Designing a minibinder against a Leucothrix thioredoxin-like protein

How does a small helical protein cover a surface that mixes oily side chains, charged groups and loop backbone? Burying nonpolar atoms is generally favorable, but polar atoms that lose their water need new partners. A site on the thioredoxin-like fold domain-containing protein from Leucothrix poses this problem to a 68-residue minibinder. Every structure and every effect on binding described here is computed, not measured.

Target sequence: MKLKWLVLPLIAVFVSFSHLSASTVDDTDTPRTEHVVIEENNLQKLSEEMKRNKLGLVIMFHAEYCDFCDRLEHELLQPMVRSGEYDDKVLIRKIQVDGAYDLVNFNGQQVSSDQLTTMYDASMTPTLVFLDAEGAEQAERILGYTTPDFFAAYVERAINKLHKAVSAQ

Starting binder sequence: GREYFEYAVQQFFGDGEPPDRRKLAKRKLSPRQLAQFRRFVEQVARDPEASPEDLEELRALLRELEAQ

The predicted pose of the binder on its target:
């Protein structure tokens, strides 16, 4: 396996972002929720959408007072959501590890956000987890956030692996 | 320079903990925490932009914690 091929898709992704950033058509009066990384509370409903559209799910497990989480969201995930470049492959969501809110898991059970965090062993924040519609990990998780260029390439590789796995199901 | 090491100290030993490898090597992580720390160090080792000093400091701490 030659590492050179993995770098080329990253360059193409940056060119695509340049094309999207040149557009100013997003001046509608209606707020668009796809411009933000949504805090997820219903994985069963999300799973139904993922099955219909053959999509994977990227979850950022995050904490309220987490500078690296804020950076990962604003520097990488939010641009991905805003551009829509990966919309044919994944949904992108976040779940707060130290939150006390209720959510519905992949099996339709009501759990707390911290119970879900424990289930995935995702207490290190940020952690990106790459799931299929059944909630199974299909690409290696990514821990932390420090070097944006490497991280963008690493996340894209994980998204592509996840998409391949979901498409084969 | 020491961005990965400082991040790991925050995550595994606590917010505001001084990044002093010799003191941290005397601390005890649970087997689960140690496995997570090892996984993080392995991920940093795959980052071509990680500084050699950052990676070596992480590896040295991991070795000392695993020797307990």
């Amino acid at each position: 396996m030659k590492l050179k091929w993995l770098v080329l898709p990253l360059i193409a992704v940056f060119v695509s972002f340049s094309h999207l950033s040149a557009s100013t058509v997003d001046d509608t009066d209606t707020p668009r929720t796809e411009h933000v990384v949504i805090e997820e509370n219903n994985l069963q409903k999300l799973s139904e959408e993922m099955k219909r559209n053959k999509l994977g799910l990227v979850i950022m497990f995050h904490a309220e007072y987490c500078d690296f989480c804020d950076r990962l969201e604003h520097e990488l995930l939010q641009p991905m959501v805003r551009s829509g470049e990966y919309d044919d492959k994944v949904l992108i969501r976040k779940i707060q590890v130290d939150g006390a809110y209720d959510l519905v898991n992949f099996n339709g059970q009501q759990v707390s956000s911290d119970q879900l965090t424990t289930m995935y062993d995702a207490s290190m924040t940020p952690t990106l987890v790459f799931l299929d519609a059944e909630g199974a990990e299909q690409a290696e998780r990514i821990l932390g956030y420090t070097t944006p260029d490497f991280f963008a390439a690493y996340v894209e590789r994980a998204i592509n692996k996840l998409h391949k796995a979901v498409s084969a199901q | 320079g020491r961005e990965y090491f400082e991040y790991a100290v925050q995550q595994f030993f606590g917010d505001g903990e001084p990044p002093d490898r010799r003191k941290l090597a005397k601390r005890k992580l649970s087997p689960r925490q140690l496995a997570q720390f090892r996984r993080f160090v392995e991920q940093v080792a795959r980052d071509p932009e990680a500084s050699p000093e950052d990676l070596e400091e992480l590896r040295a701490l991991l070795r000392e914690l695993e020797a307990q």

All mutations are in the binder. Each mutant is made from the best design so far and compared with it, and its mutations are carried forward only if it ranks higher.

Problem. What happens on changing glutamine 11 to leucine in helix 1?

Solution. The mutation is predicted to weaken binding. Gln11 rests against target Met124 and hydrogen bonds to the backbone of target Thr125. Leucine's side chain cannot form that bond, which may be why the mutant has no reliable placement on the target.

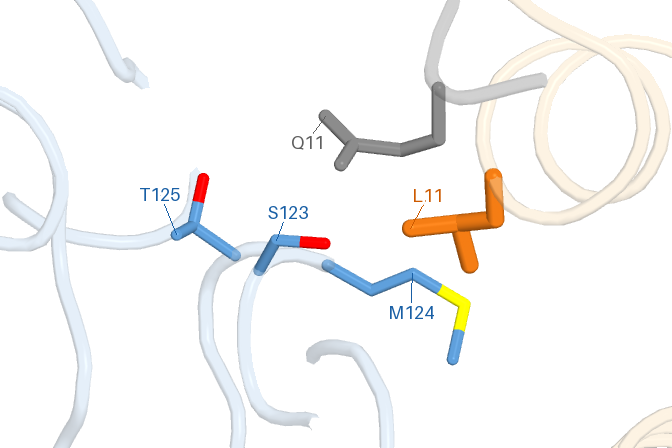
Glutamine 11 (gray) to leucine (orange), with target Ser123, Met124 and Thr125 in blue. In every panel, a dashed line is a polar contact in that particular model; the text goes by what most predictions agree on, which may be fewer bonds.

Problem. How does aspartate 47 to asparagine, in the loop after helix 3, fare?

Solution. Predicted binding is reduced. Asp47 lies against target Phe150, whereas the mutant's position is uncertain. Asparagine is similar in size but neutral, so the charge may matter, though this contact does not explain why.

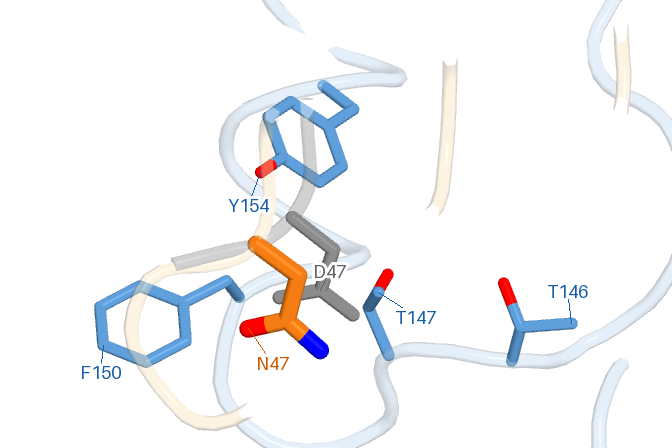
Aspartate 47 to asparagine, near target Phe150 and Tyr154.

Problem. What is the effect of arginine 32 to lysine in helix 3?

Solution. It is predicted to be tolerated, ranking about the same, and Arg32 stays. Arginine presses against target Asp121 in a salt bridge, while lysine only grazes target Ser123. That particular bridge therefore seems dispensable, at least while the positive charge remains.

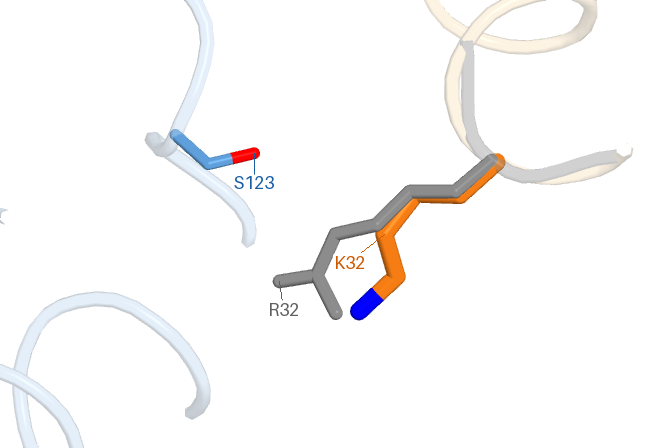
Arginine 32 to lysine beside target Ser123, with the old binder overlaid on the new pose.

Problem. What does a charge reversal in the loop, glutamate 49 to arginine, do?

Solution. It is expected to hurt greatly. Glu49 only brushes target Thr147 and Phe150, yet with arginine no convincing complex emerges. Such light contacts do not account for so large an effect.

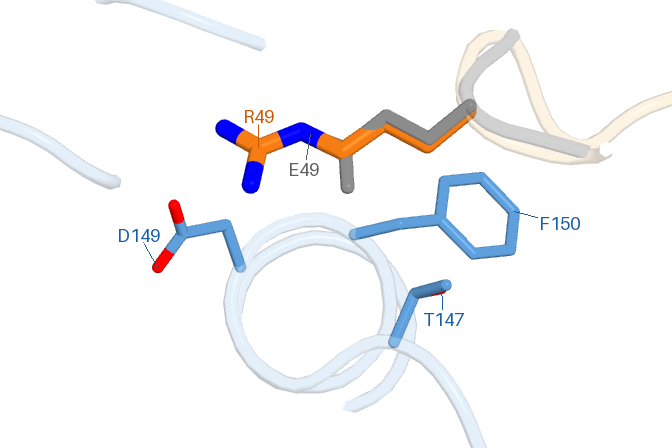
Glutamate 49 to arginine, overlaid on the earlier pose near target Thr147, Asp149 and Phe150.

Problem. Where does glutamine 43 to phenylalanine, in helix 3, rank?

Solution. It ranks lower. Gln43 fits against target Ile142, Leu143 and Tyr154 and hydrogen bonds to the Leu143 backbone. The mutant cannot be placed with confidence, plausibly because the ring adds bulk while removing the amide that makes this bond.

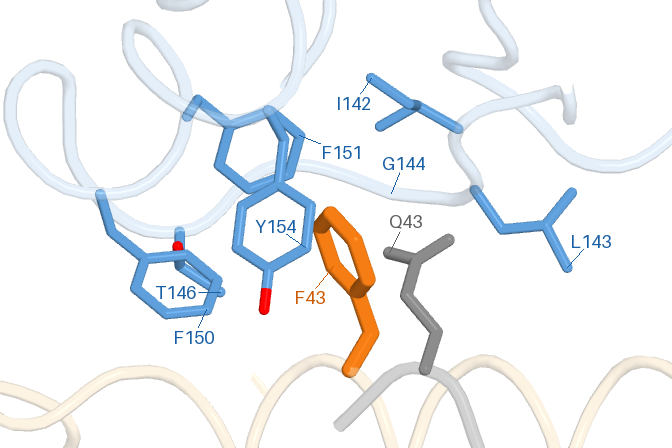
Glutamine 43 to phenylalanine, among target Ile142, Leu143, Phe150 and Tyr154.

Problem. What follows from changing arginine 32 to leucine?

Solution. Leucine is predicted to be damaging. It cannot replace arginine's salt bridge with target Asp121, and the binder's placement becomes doubtful. Since lysine is tolerated without the bridge, the likelier need is for a positive, or simply polar, side chain.

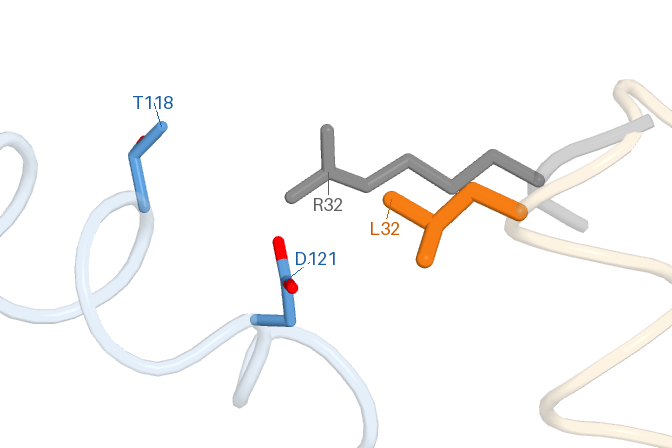
Arginine 32 to leucine, near target Thr118 and Asp121.

Problem. How does phenylalanine 40 to leucine, in helix 3, compare?

Solution. Predicted binding is improved, and Leu40 is carried forward. Both side chains lie against target Met124 and Leu143, but the smaller one may let the helices settle differently. Binder Tyr4 gains contact with target Thr147, and binder Tyr7 with target Thr146. Binder Asp47 trades its contact with target Phe150 for a hydrogen bond to Tyr154, while binder Glu3 loses its salt bridge to target Arg71.

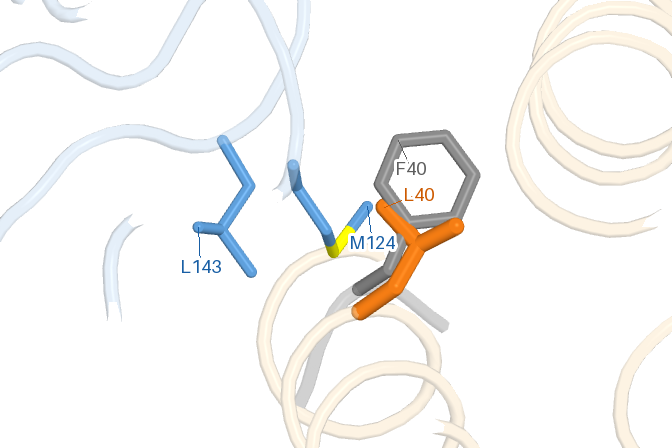
Phenylalanine 40 to leucine, with target Met124 and Leu143.

Problem. With Leu40 in place, what does glutamine 11 to leucine do?

Solution. It is predicted to weaken binding sharply. Gln11 still touches target Met124 and bonds to the Thr125 backbone, and leucine again leaves the complex poorly defined. Extra hydrophobicity seems a poor exchange for a hydrogen bond here.

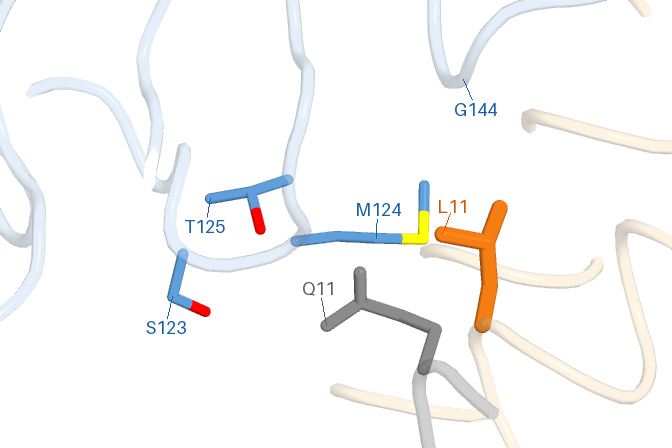
Glutamine 11 to leucine, near target Met124, Thr125 and Gly144.

Problem. What if glutamine 11 to leucine comes with proline 48 to phenylalanine in the loop?

Solution. The pair ranks far lower. Leucine removes the amide that bonds to target Thr125, phenylalanine replaces a proline that just skims target Tyr154, and no dependable pose results. Leu11 alone gives a large drop, so the part played by Phe48 is unclear.

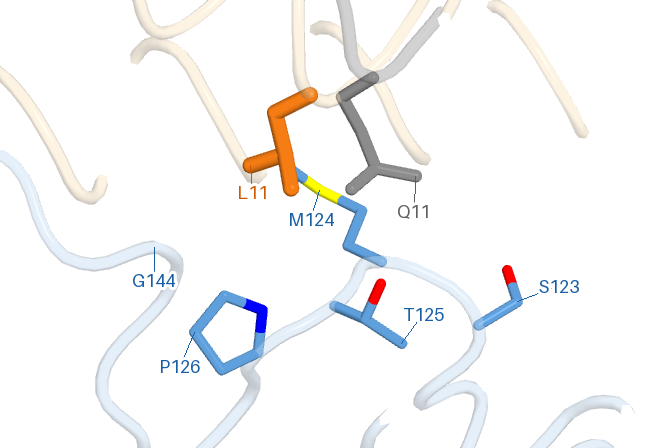
Glutamine 11 to leucine, overlaid on the earlier pose near target Met124, Thr125 and Pro126.

Problem. How do tyrosine 7 to leucine and glutamine 11 to asparagine, both in helix 1, fare together?

Solution. They are predicted to strengthen binding, and both are kept. Leu7 retains tyrosine's contacts with target Phe68, Met124 and Gly144, giving up Thr146 and a hydrogen bond to the Thr125 backbone. Asn11 preserves glutamine's Met124 contact and Thr125 backbone bond, while binder Gln36 leaves Met124. Smaller side chains may seat the helix better, but neither mutation can be credited alone.

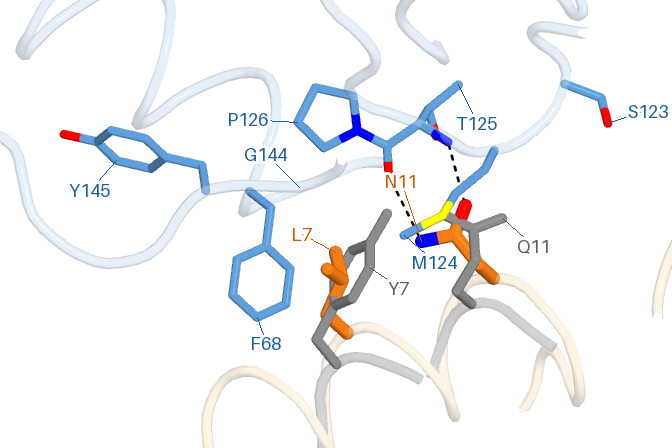
Tyrosine 7 to leucine and glutamine 11 to asparagine, with target Phe68, Met124, Thr125 and Gly144.

Problem. What comes of glutamate 49 to phenylalanine in the loop?

Solution. It is predicted to be advantageous, making this the best design so far. Glu49 by now rests against target Phe150, and Phe49 does the same. An aromatic ring probably suits that nonpolar neighbor better than a charged group does.

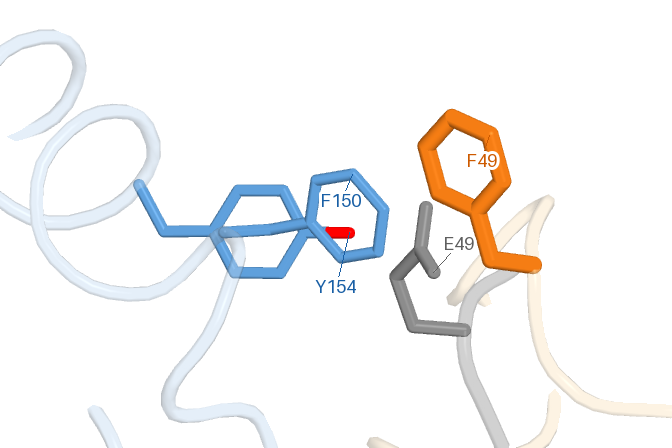
Glutamate 49 to phenylalanine, beside target Phe150 and Tyr154.

Problem. What is the result of asparagine 11 to leucine?

Solution. Predicted binding is greatly reduced. In the model of the design carrying Phe49, Asn11 has different partners: it nestles among target Phe68, Gly144, Tyr145 and Thr146 and bonds to the Tyr145 backbone. The leucine mutant finds no clear placement, again suggesting that this position needs to hydrogen bond to target backbone.

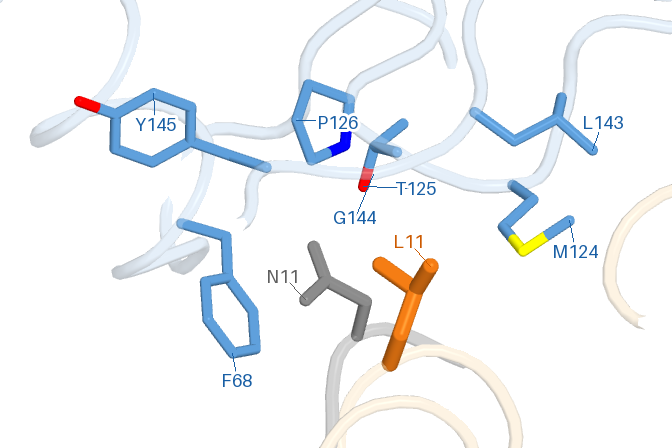
Asparagine 11 to leucine, near target Phe68, Met124, Gly144 and Tyr145.

Problem. How does leucine 7 to tryptophan affect the design?

Solution. The mutant ranks much lower. Leu7 currently touches target Phe68 and Thr146, whereas Trp7 meets Phe68, Met124, Leu143 and Gly144, and the binder shifts. Binder Tyr4 moves from target Thr147 to Thr146, and binder Gln36 regains Met124. Binder Asn11 loses Phe68 and Gly144 but bonds to the Thr125 backbone. The large ring apparently wins its contacts at the expense of the overall fit.

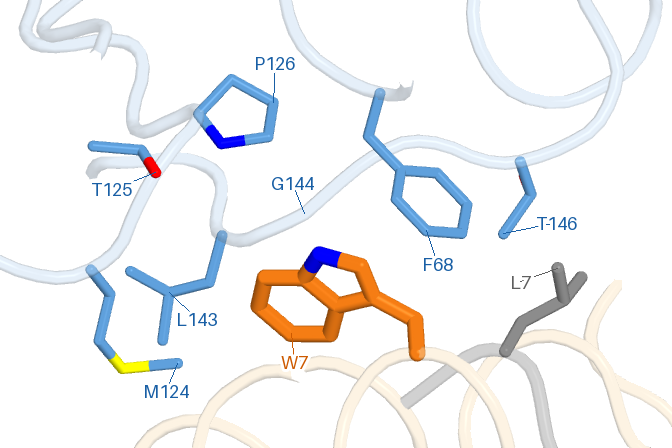
Leucine 7 to tryptophan, among target Phe68, Met124, Leu143 and Gly144.

Problem. What does proline 48 to phenylalanine do by itself?

Solution. It is expected to hurt. Like proline, phenylalanine hardly reaches target Tyr154, and binder Arg39 loses contact with target Arg141. Proline restricts the backbone, so its value may lie in shaping the loop.

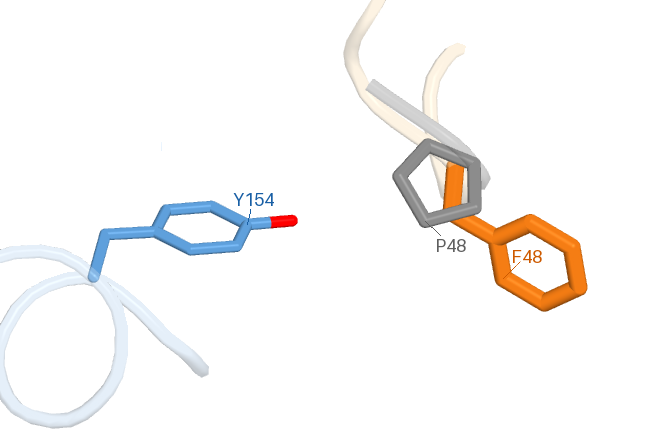
Proline 48 to phenylalanine, beside target Tyr154.

Problem. What happens when asparagine 11 to leucine accompanies proline 48 to phenylalanine?

Solution. The combination is predicted to be severely damaging. It removes both the amide bonded to target Tyr145 and the proline near target Tyr154, leaving the binding arrangement uncertain. Each mutation ranks lower alone, and neither rescues the other.

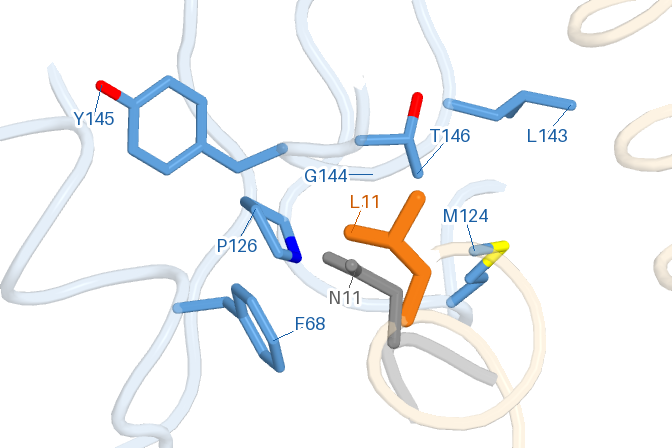
Asparagine 11 to leucine, overlaid on the earlier pose near target Phe68, Gly144, Tyr145 and Thr146.

Problem. Where do leucine 7 to asparagine and phenylalanine 12 to methionine, both in helix 1, leave the design?

Solution. It ranks far lower. Asn7 keeps leucine's contact with target Thr146 but loses Phe68, while Met12 lies against target Met124 as phenylalanine does. Binder Arg32 gains a hydrogen bond to target Ser123, and binder Gln43 a contact with target Ile142. Lost nonpolar cover on Phe68 is a plausible cause, although Met12 may contribute.

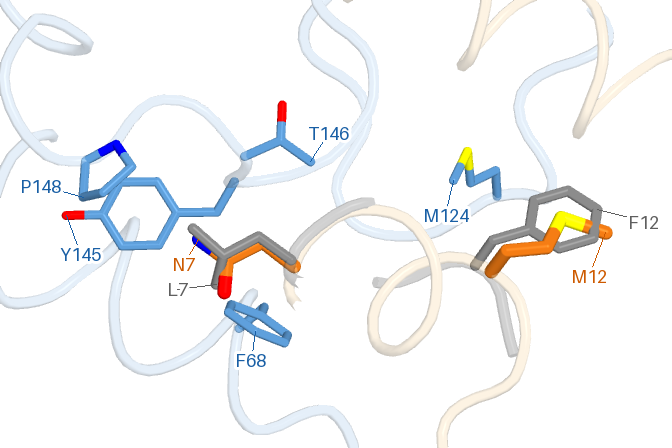
Leucine 7 to asparagine and phenylalanine 12 to methionine, with target Phe68, Met124 and Thr146.

Problem. What is the joint effect of asparagine 11 to aspartate and leucine 40 to isoleucine?

Solution. They are predicted to weaken binding greatly. Asn11 bonds to the target's Tyr145 backbone and Leu40 covers its Met124 and Leu143, but the mutant has no trustworthy pose. Aspartate adds charge and lacks the amide's hydrogen bond donor, while isoleucine branches closer to the helix backbone. Either or both could be responsible.

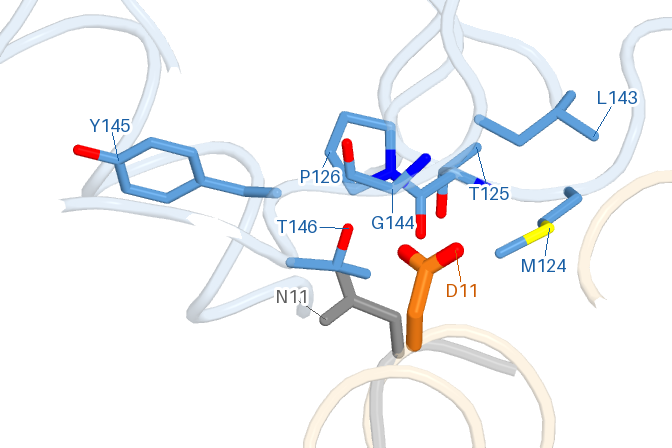
Asparagine 11 to aspartate, overlaid on the earlier pose near target Gly144, Tyr145 and Thr146.

Problem. How does alanine 8 to glutamate in helix 1, with proline 48 to leucine, turn out?

Solution. Predicted binding is much reduced. Ala8 only grazes target Thr146, whereas Glu8 rests on it and hydrogen bonds to the backbone and side chain of target Thr147. Leu48 loses proline's faint touch on target Tyr154 and has no consistent partner. The binder adopts a different pose, so the new bonds do not simply add to the old interface. The two mutations' effects cannot be separated.

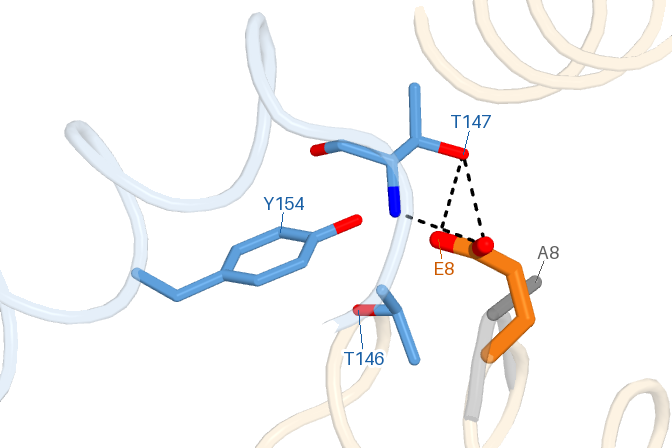
Alanine 8 to glutamate near target Thr146, Thr147 and Tyr154, with the old binder overlaid on the new pose.

Problem. What does glutamine 43 to methionine do?

Solution. It is expected to hurt badly. Gln43 touches target Leu143 and bonds to its backbone, while the methionine mutant cannot be placed reliably. Methionine is similarly long and flexible, so this result, together with phenylalanine's, points to the amide as the important feature.

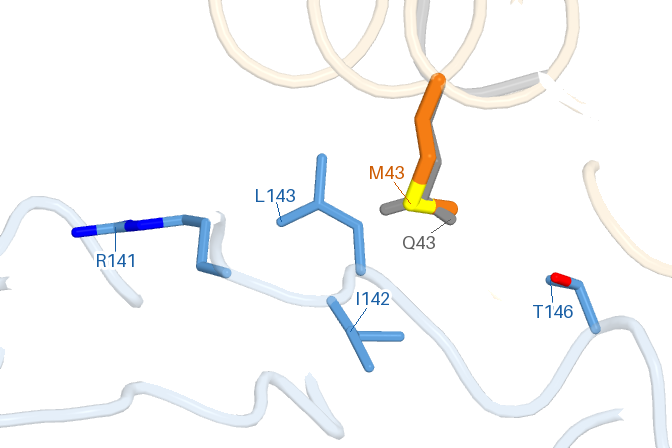
Glutamine 43 to methionine, overlaid on the earlier pose near target Arg141, Ile142 and Leu143.

The best design overall carries tyrosine 7 to leucine, glutamine 11 to asparagine, phenylalanine 40 to leucine and glutamate 49 to phenylalanine. It ranks far higher than the start, and its interface is predicted with confidence.

Final binder sequence: GREYFELAVQNFFGDGEPPDRRKLAKRKLSPRQLAQFRRLVEQVARDPFASPEDLEELRALLRELEAQ

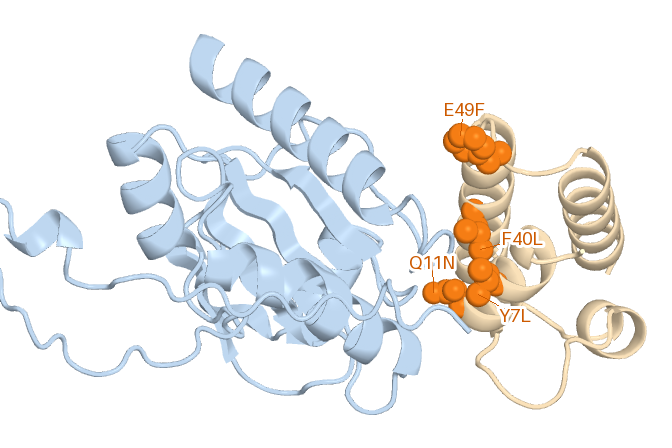
The whole final complex, with the target pale blue, the binder pale orange and the side chains that differ from the start as orange spheres.

Against this target, the predictions favor amides that meet loop backbone, flanked by nonpolar side chains. Binder Asn11 and Gln43 supply the amides, bonding to target Tyr145 and Leu143. Leucine suits binder position 40, against target Met124 and Leu143, and, alongside Asn11, position 7, against target Phe68. Binder Phe12 also covers Met124, and an aromatic ring at position 49 suits target Phe150. The predictions further favor a positive residue at binder position 32 near target Asp121, and keeping Asp47 and Pro48 in the binder's loop near target Tyr154.

They disfavor hydrophobic replacements at binder positions 11, 32 and 43, tryptophan at 7 and arginine at 49. They also give no reason to pursue new contacts at the cost of moving the binder out of its favored pose.